# An antibody on the strands and loops of an NlpE-like protein

The surface this antibody covered, on an NlpE-like protein from Flavobacterium, was a set of strands bearing a phenylalanine, several valines and an arginine, bordered by lysine-rich loops. All structures and binding outcomes here were computed, and none was measured in an experiment.

The target sequence: MKIFYFFTFFFFTIVGFSQEYVGQYSKKKIAKNGELFEFSLTLNNDNSYTIEIHRNLNQCNSVDEFFRGKGKWQKENKKIRFFPDLSNEKNEIDLSGATARFDSKNKKVLVFFNLISSWDLSVGMQKID

The starting antibody Fv: VH: QVQLVESGAEVKKPGSSVKVSCKASGGSFLRFIFSWVRQAPGQGPEWMGGIFLSLDSIKYAPKFQGRVTITADDFAGTVYMELSSLRSEDTAMYYCAKGDIDPGYWGLDVWGKGTTVTVSS VL: QSVLTQPPSVSAAPGQKVTISCSGSSSDFGDDDISWYQQLPGTAPKLLIYDDNKRPSGIPDRFSGSKSGTSATLGITGLQTGDEADYYCGTDESILGATYVFGGGTKLTVL

The two are predicted to dock like this:
Amino acid sequence: MKIFYFFTFFFFTIVGFSQEYVGQYSKKKIAKNGELFEFSLTLNNDNSYTIEIHRNLNQCNSVDEFFRGKGKWQKENKKIRFFPDLSNEKNEIDLSGATARFDSKNKKVLVFFNLISSWDLSVGMQKID
Amino acid sequence: QVQLVESGAEVKKPGSSVKVSCKASGGSFLRFIFSWVRQAPGQGPEWMGGIFLSLDSIKYAPKFQGRVTITADDFAGTVYMELSSLRSEDTAMYYCAKGDIDPGYWGLDVWGKGTTVTVSS
Amino acid sequence: QSVLTQPPSVSAAPGQKVTISCSGSSSDFGDDDISWYQQLPGTAPKLLIYDDNKRPSGIPDRFSGSKSGTSATLGITGLQTGDEADYYCGTDESILGATYVFGGGTKLTVL
């Protein structure tokens, strides 16, 4: 069971947390141009998260790019809000503009809307644990 | 401002097929969730099927499974609905409508004006 | 597929308040995000309420939505003759499949 944190004035309120959503989520996707994407999200019981995107650009001369993000997460009803720990490192994922929601019929799926806005990308990640 | 424009009205014979287009302008086409909704005279709206472009997900209502095909042309910004094996009870107004992928907004917020498909022998 | 049930009709006088109910057949109805649509005669449906209780831009605050348990409610205050229309609730059944369902509709008559 996760402890509720209550911050005073000028801090956001941490509201609600469910152990059933803690775990690892992933998705493999093949883009129309043949690029391979692997998405991995971990939601930890201490409210931390990590996200990693592996992008493979070429089958013949495989070029791998890795994008990483981390921070805190908070469940609000069906939504998840992300509070990134930004460091301005290369290939850093900033989820502060991302919105995510659990599917109402398949509660093992987390759907990101506009995961990376410059890619105009939405993805449904399946809970694997 | 997003606008949805369906193709023109059609008159069809029983047993034939109809393909209706829905041109989207404005907004980010790939983030839309499109629905095809029909409404027979004096009836409520009836969801036929939908396409979630960014998830590559297409679903059909059980009533229309096997007769309806929904496709999209990302380049043209257009969604299509084809209904085959037409019957007289398929006479209705056909709408395209879209929702956004924003998690705080699941309603069908933009509708086309609709296009009539009339099936007569 | 879920069924959304609405009363077939309601009526009230101008200036009064009316409520229109929408109840779901699914045990997880409380997790569904309910939308409400107004359909004036001869027009396409128009979104009034989304996410249970939120109004799109341009919808007056005399339209309100709420949800409790297995029932959602559209409230309309300060009724006007122009509010006479068909009202539908709707919800997505699964984000992954882009599936949607409408209620059977409620005819509002303003007397």

Numbering is sequential along each chain. Antibody residues are marked heavy or light, and unmarked residues are the target's. A script chose the replacements, and each mutant was compared with the parent, the best design up to that point.

## CDR-L3 and the heavy loops around F113

With heavy P103S and light D28N/L96Y introduced, predicted binding improved. In CDR-L3, light Y96 kept the leucine's backbone hydrogen bond to D103 and its contacts with V109 and V111, while the larger ring also reached G124. Heavy S103 gave up the proline's hold on T99 and F113, and light N28 lost a salt bridge to K105. Elsewhere, heavy R31 gained a hydrogen bond to the F113 backbone. No single replacement could be credited, and all three entered the new parent.

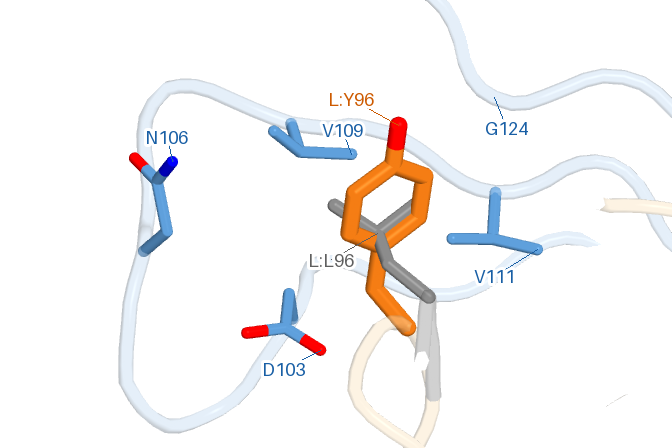
Light L96Y beside D103, V109, V111 and G124, with the old side chain gray, the new one orange and target residues blue. Here and below, any dashes link polar atoms that lie close in one sampled model; some don't hold up in repeat predictions, and the text doesn't count them.

The mutant combining heavy W106D and light S94N showed a loss in predicted affinity. The CDR-H3 tryptophan had lain against R101 and F113, whereas aspartate only grazed R101, despite their opposite charges. Light N94 lost the serine's hydrogen bond to D103. New heavy-chain contacts with T99, R101 and V111 apparently did not compensate, and the parent stayed.

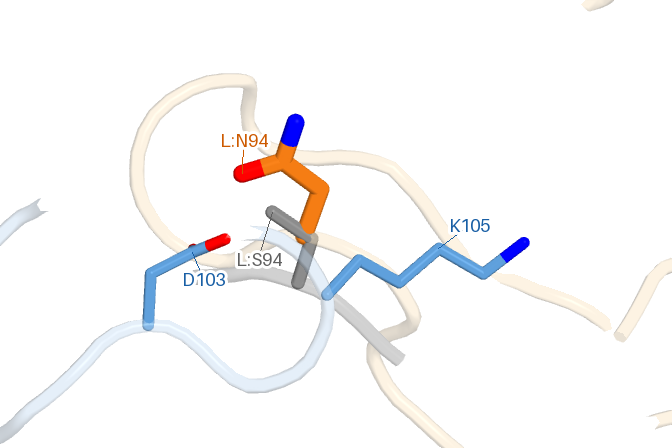
Light S94N near the target's D103 and K105.

Where heavy F52Y and light Y96F were made, modelled affinity slipped. In the parent, heavy F52 of CDR-H2 rested on F113, and light Y96 covered V109, V111 and G124. The replacements merely added a hydroxyl to one ring and removed it from the other, yet the mutant could not be placed reliably on the target, leaving no contacts to explain the loss.

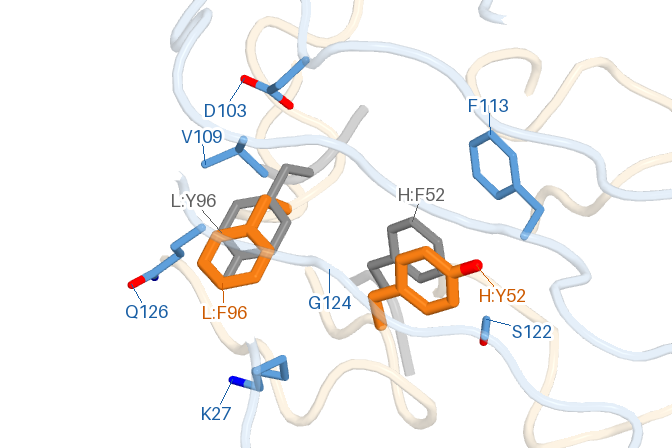
Light Y96F and heavy F52Y, with V109, F113, S122 and G124.

Heavy R31K with light Y96L was predicted to be about equivalent to the parent. In CDR-H1, lysine kept the salt bridge to D120 but lacked arginine's hydrogen bond to the F113 backbone. Light L96 held on to D103 and V109 while letting go of V111 and G124. Those lost contacts seemed dispensable in this combination, but neither replacement was adopted.

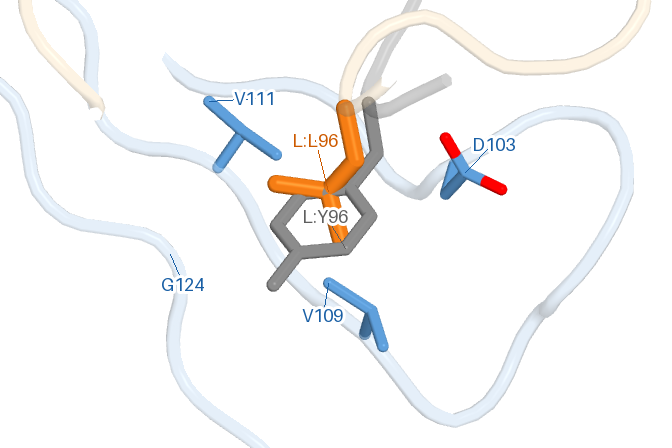
Light Y96L facing D103, V109, V111 and G124.

## CDR-H3 and its neighbours

With heavy I101P and light G97E introduced, predicted binding improved greatly. Light G97, in CDR-L3, had only brushed D103. Glutamate formed a salt bridge to K105 and a hydrogen bond to N106, and light S94 also bonded to N106. Heavy P101 met F113 as isoleucine had, though its ring may have stiffened CDR-H3 in a useful shape. Charge pairing and rigidity could both have contributed, and both replacements were carried forward.

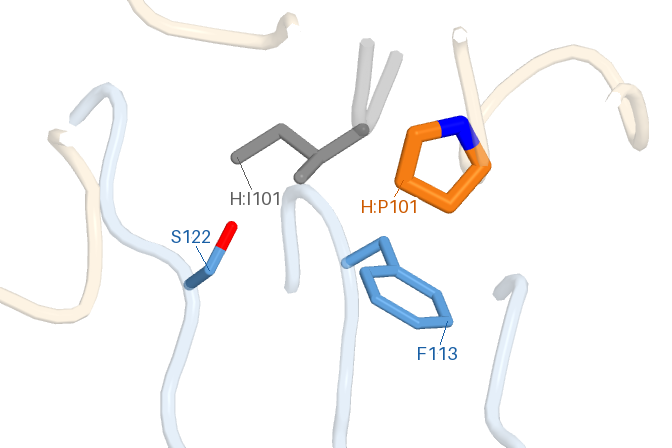
Heavy I101P alongside F113 and S122.

The mutant carrying heavy L55K/D102G and light D51P suffered a large loss in computed affinity. In the parent, heavy L55 lay against S122 and V123, heavy D102 hydrogen-bonded to T99 and touched F113, and light D51 of CDR-L2 paired with K79. The mutant had no dependable bound structure and was dropped. Removing acids and adding a lysine plausibly suited this positively charged surface poorly, though glycine and proline could also have disturbed the loops.

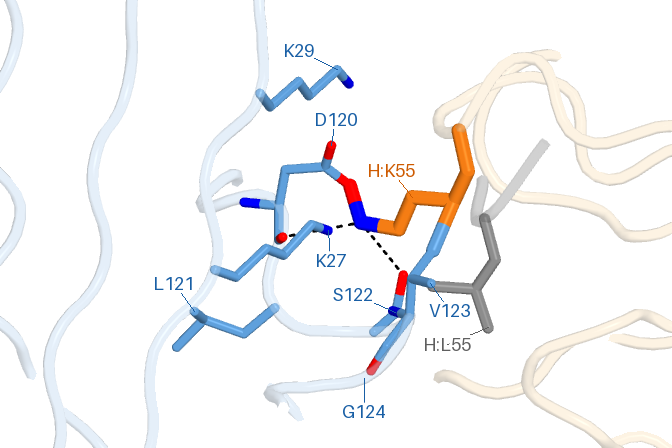
Heavy L55K among K27, K29, S122 and V123.

Where heavy R31K/W106Y was made, predicted affinity climbed. Heavy R31 had by now settled against N114, whereas lysine lay along D120 and formed a salt bridge with it. Heavy Y106 preserved tryptophan's contacts with K79, R101 and F113 using a smaller aromatic ring. The salt bridge was a possible explanation, but the same lysine had earlier been part of a neutral mutant and was never tested alone. Both replacements joined the parent.

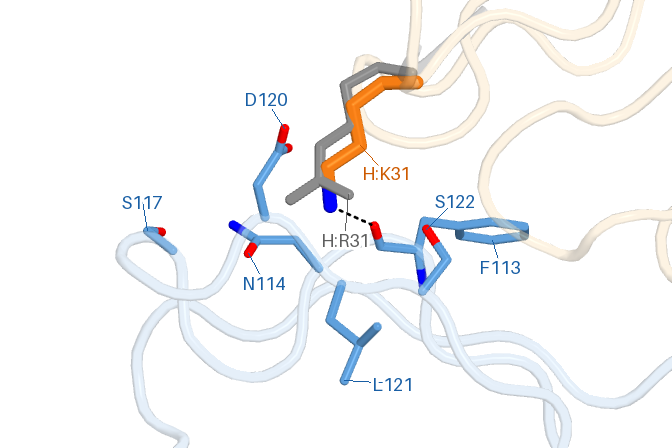
Heavy R31K near F113, N114 and D120.

## The light chain and the loop from D103 to K107

With heavy Y106S and light S94K introduced, modelled binding weakened sharply. The tyrosine had spanned K79, R101 and F113, and light S94 had hydrogen-bonded to D103 and N106 while resting against K105. The mutant's placement was uncertain, so the causes could only be inferred: serine offered little surface in place of a ring, and the new lysine risked repulsion from K105. The parent was kept.

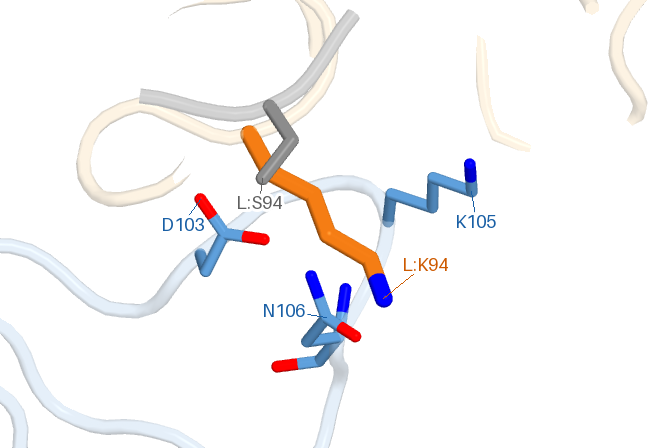
Light S94K, laid onto the parent's pose, with D103, K105 and N106.

The light D31Q/I95H mutant also showed a large loss in predicted affinity. Light D31, in CDR-L1, had formed a salt bridge with K107. Light I95 had nestled among R101, V111 and F113, its backbone bonded to D103. No trustworthy complex emerged, but glutamine removed a complementary charge, and polar histidine probably fitted the largely hydrophobic site less well than isoleucine.

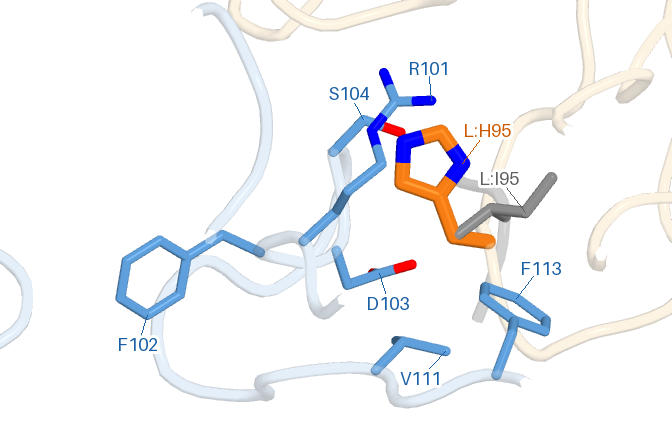
Light I95H amid R101, D103, V111 and F113.

## The F113 patch and its polar rim

Where heavy P101L and light N28D were made, computed affinity fell steeply. Leucine still met F113, but heavy D102 lost its hydrogen bond to T99, and heavy Y106 came away from K79 and F113. This suggested that proline had been positioning the rest of CDR-H3. The restored light D28 only skimmed K107 and did not recover its original salt bridge to K105.

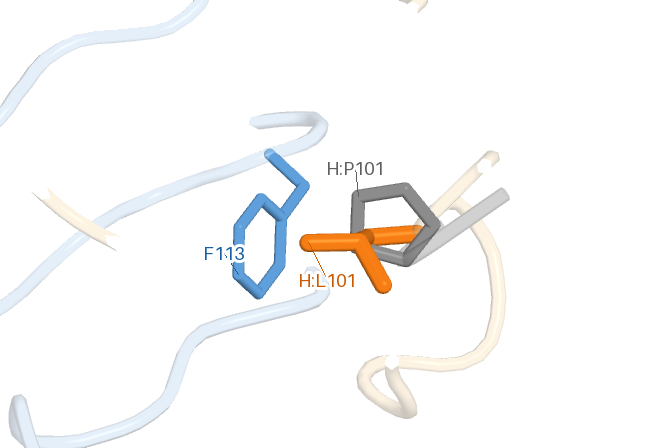
Heavy P101L next to the target's F113.

Heavy K31N with light E93K was predicted to bind far more weakly than the parent. Asparagine traded the D120 salt bridge for a hydrogen bond to S122. Light E93 had made little contact, and its replacement gained a backbone hydrogen bond to S104 but brought positive charge toward a lysine-rich loop. Nearby, light D92 lost its salt bridge to R101, and light S94 its bond to N106. The new hydrogen bonds seemed a poor exchange for the charge pairs.

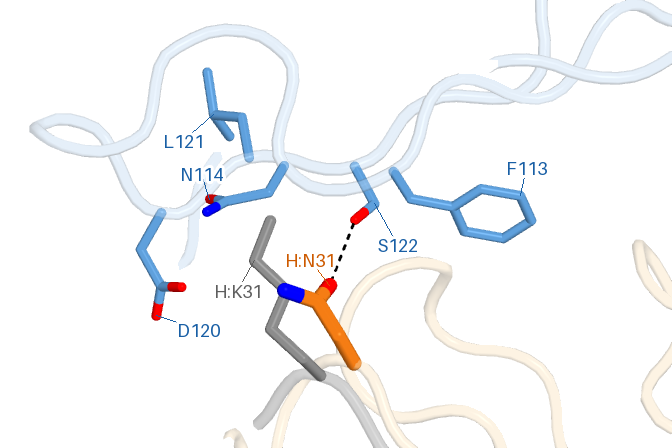
Heavy K31N with N114, D120 and S122.

With heavy F52Q/L53F introduced into CDR-H2, predicted binding weakened greatly. Glutamine scarcely reached F113, where phenylalanine had supplied an aromatic partner. The new ring next door was no substitute: heavy L53 had grazed K32, and heavy F53 found no lasting contact. Although heavy L55 now touched F113, heavy Y106 left it, and heavy D102 lost its bond to T99.

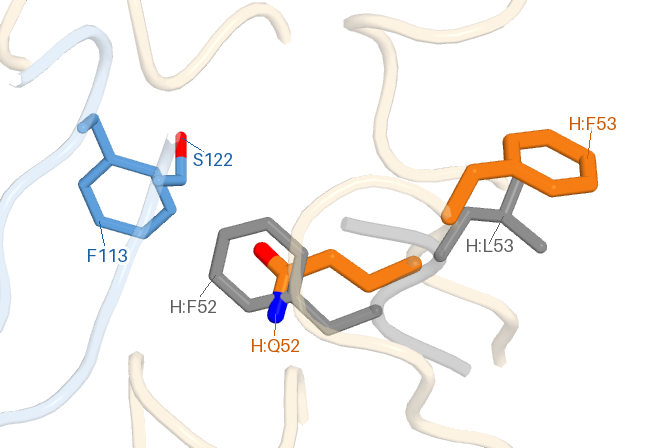
Heavy F52Q/L53F beside F113 and S122.

The heavy P101I/Y106W mutant, which restored two starting residues, showed a large loss in modelled affinity. Isoleucine kept contact with F113, but tryptophan only brushed R101, where tyrosine had also covered K79 and F113. Heavy D102 lost its bond to T99, light S94 its bond to N106, and light E97 its salt bridge to K105. Tryptophan had made its contacts in earlier parents, even alongside isoleucine, so its fit probably depended on the surrounding residues. The parent again stood.

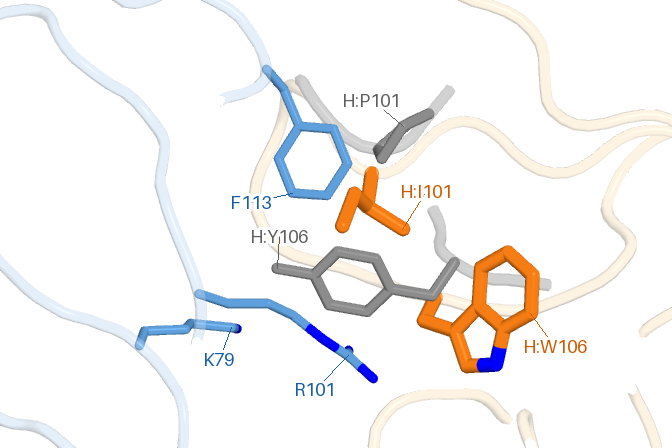
Heavy P101I/Y106W with K79, R101 and F113.

Where heavy D102E and light D31K/S94P were made, predicted affinity dropped sharply. The longer heavy E102 touched T99 and F113 but lacked aspartate's hydrogen bond. The charge reversal at light 31 removed the K107 salt bridge, and light P94, with no hydroxyl, lost the bonds to D103 and N106. Heavy Y106 also withdrew from K79 and F113. Each replacement removed a polar interaction, so none could be singled out.

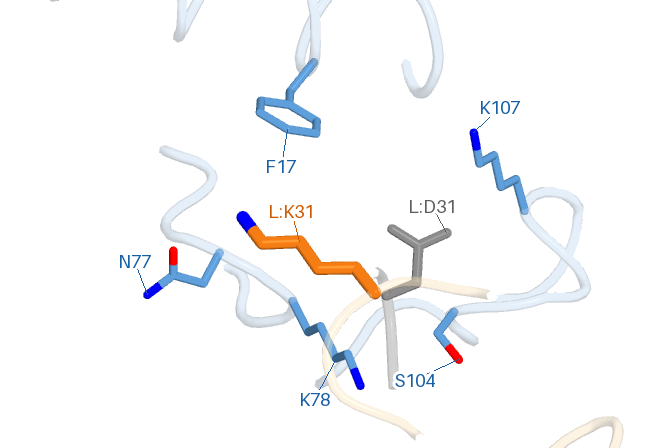
Light D31K near K78, S104 and K107.

## The whole interface

The best design carried heavy R31K/I101P/P103S/W106Y and light D28N/L96Y/G97E. It had a confidently modelled interface and was predicted to bind far better than the starting antibody.

Its sequence: VH: QVQLVESGAEVKKPGSSVKVSCKASGGSFLKFIFSWVRQAPGQGPEWMGGIFLSLDSIKYAPKFQGRVTITADDFAGTVYMELSSLRSEDTAMYYCAKGDPDSGYYGLDVWGKGTTVTVSS VL: QSVLTQPPSVSAAPGQKVTISCSGSSSNFGDDDISWYQQLPGTAPKLLIYDDNKRPSGIPDRFSGSKSGTSATLGITGLQTGDEADYYCGTDESIYEATYVFGGGTKLTVL

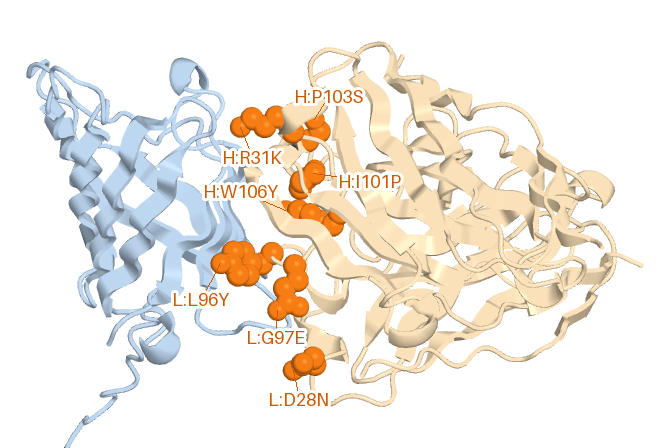
The final complex, with the target pale blue, the antibody pale orange and side chains that differ from the start as orange spheres.

The predictions favored a hydrophobic collar around F113: phenylalanine at heavy 52, proline at heavy 101, an aromatic ring, preferably tyrosine, at heavy 106, and isoleucine at light 95. Heavy L55 and light Y96 extended this cover over the neighbouring valines, with leucine apparently tolerated at light 96.

Around that core, they favored acids facing the target's basic residues, with light D31 at K107, light D33 at K78 and R101, light D92 at R101 and light E97 at K105. A positive side chain at heavy 31 complemented D120. Short polar side chains supplied hydrogen bonds, from light S94 to D103 and N106 and from heavy D102 to T99.

Because replacements always came in groups, the preference at any one position remained an inference. Taken together, the predictions argued against small or strongly polar substitutes in the collar, against giving up heavy P101, heavy D102 or light S94, and against adding lysines to the light-chain loops that faced the target's own.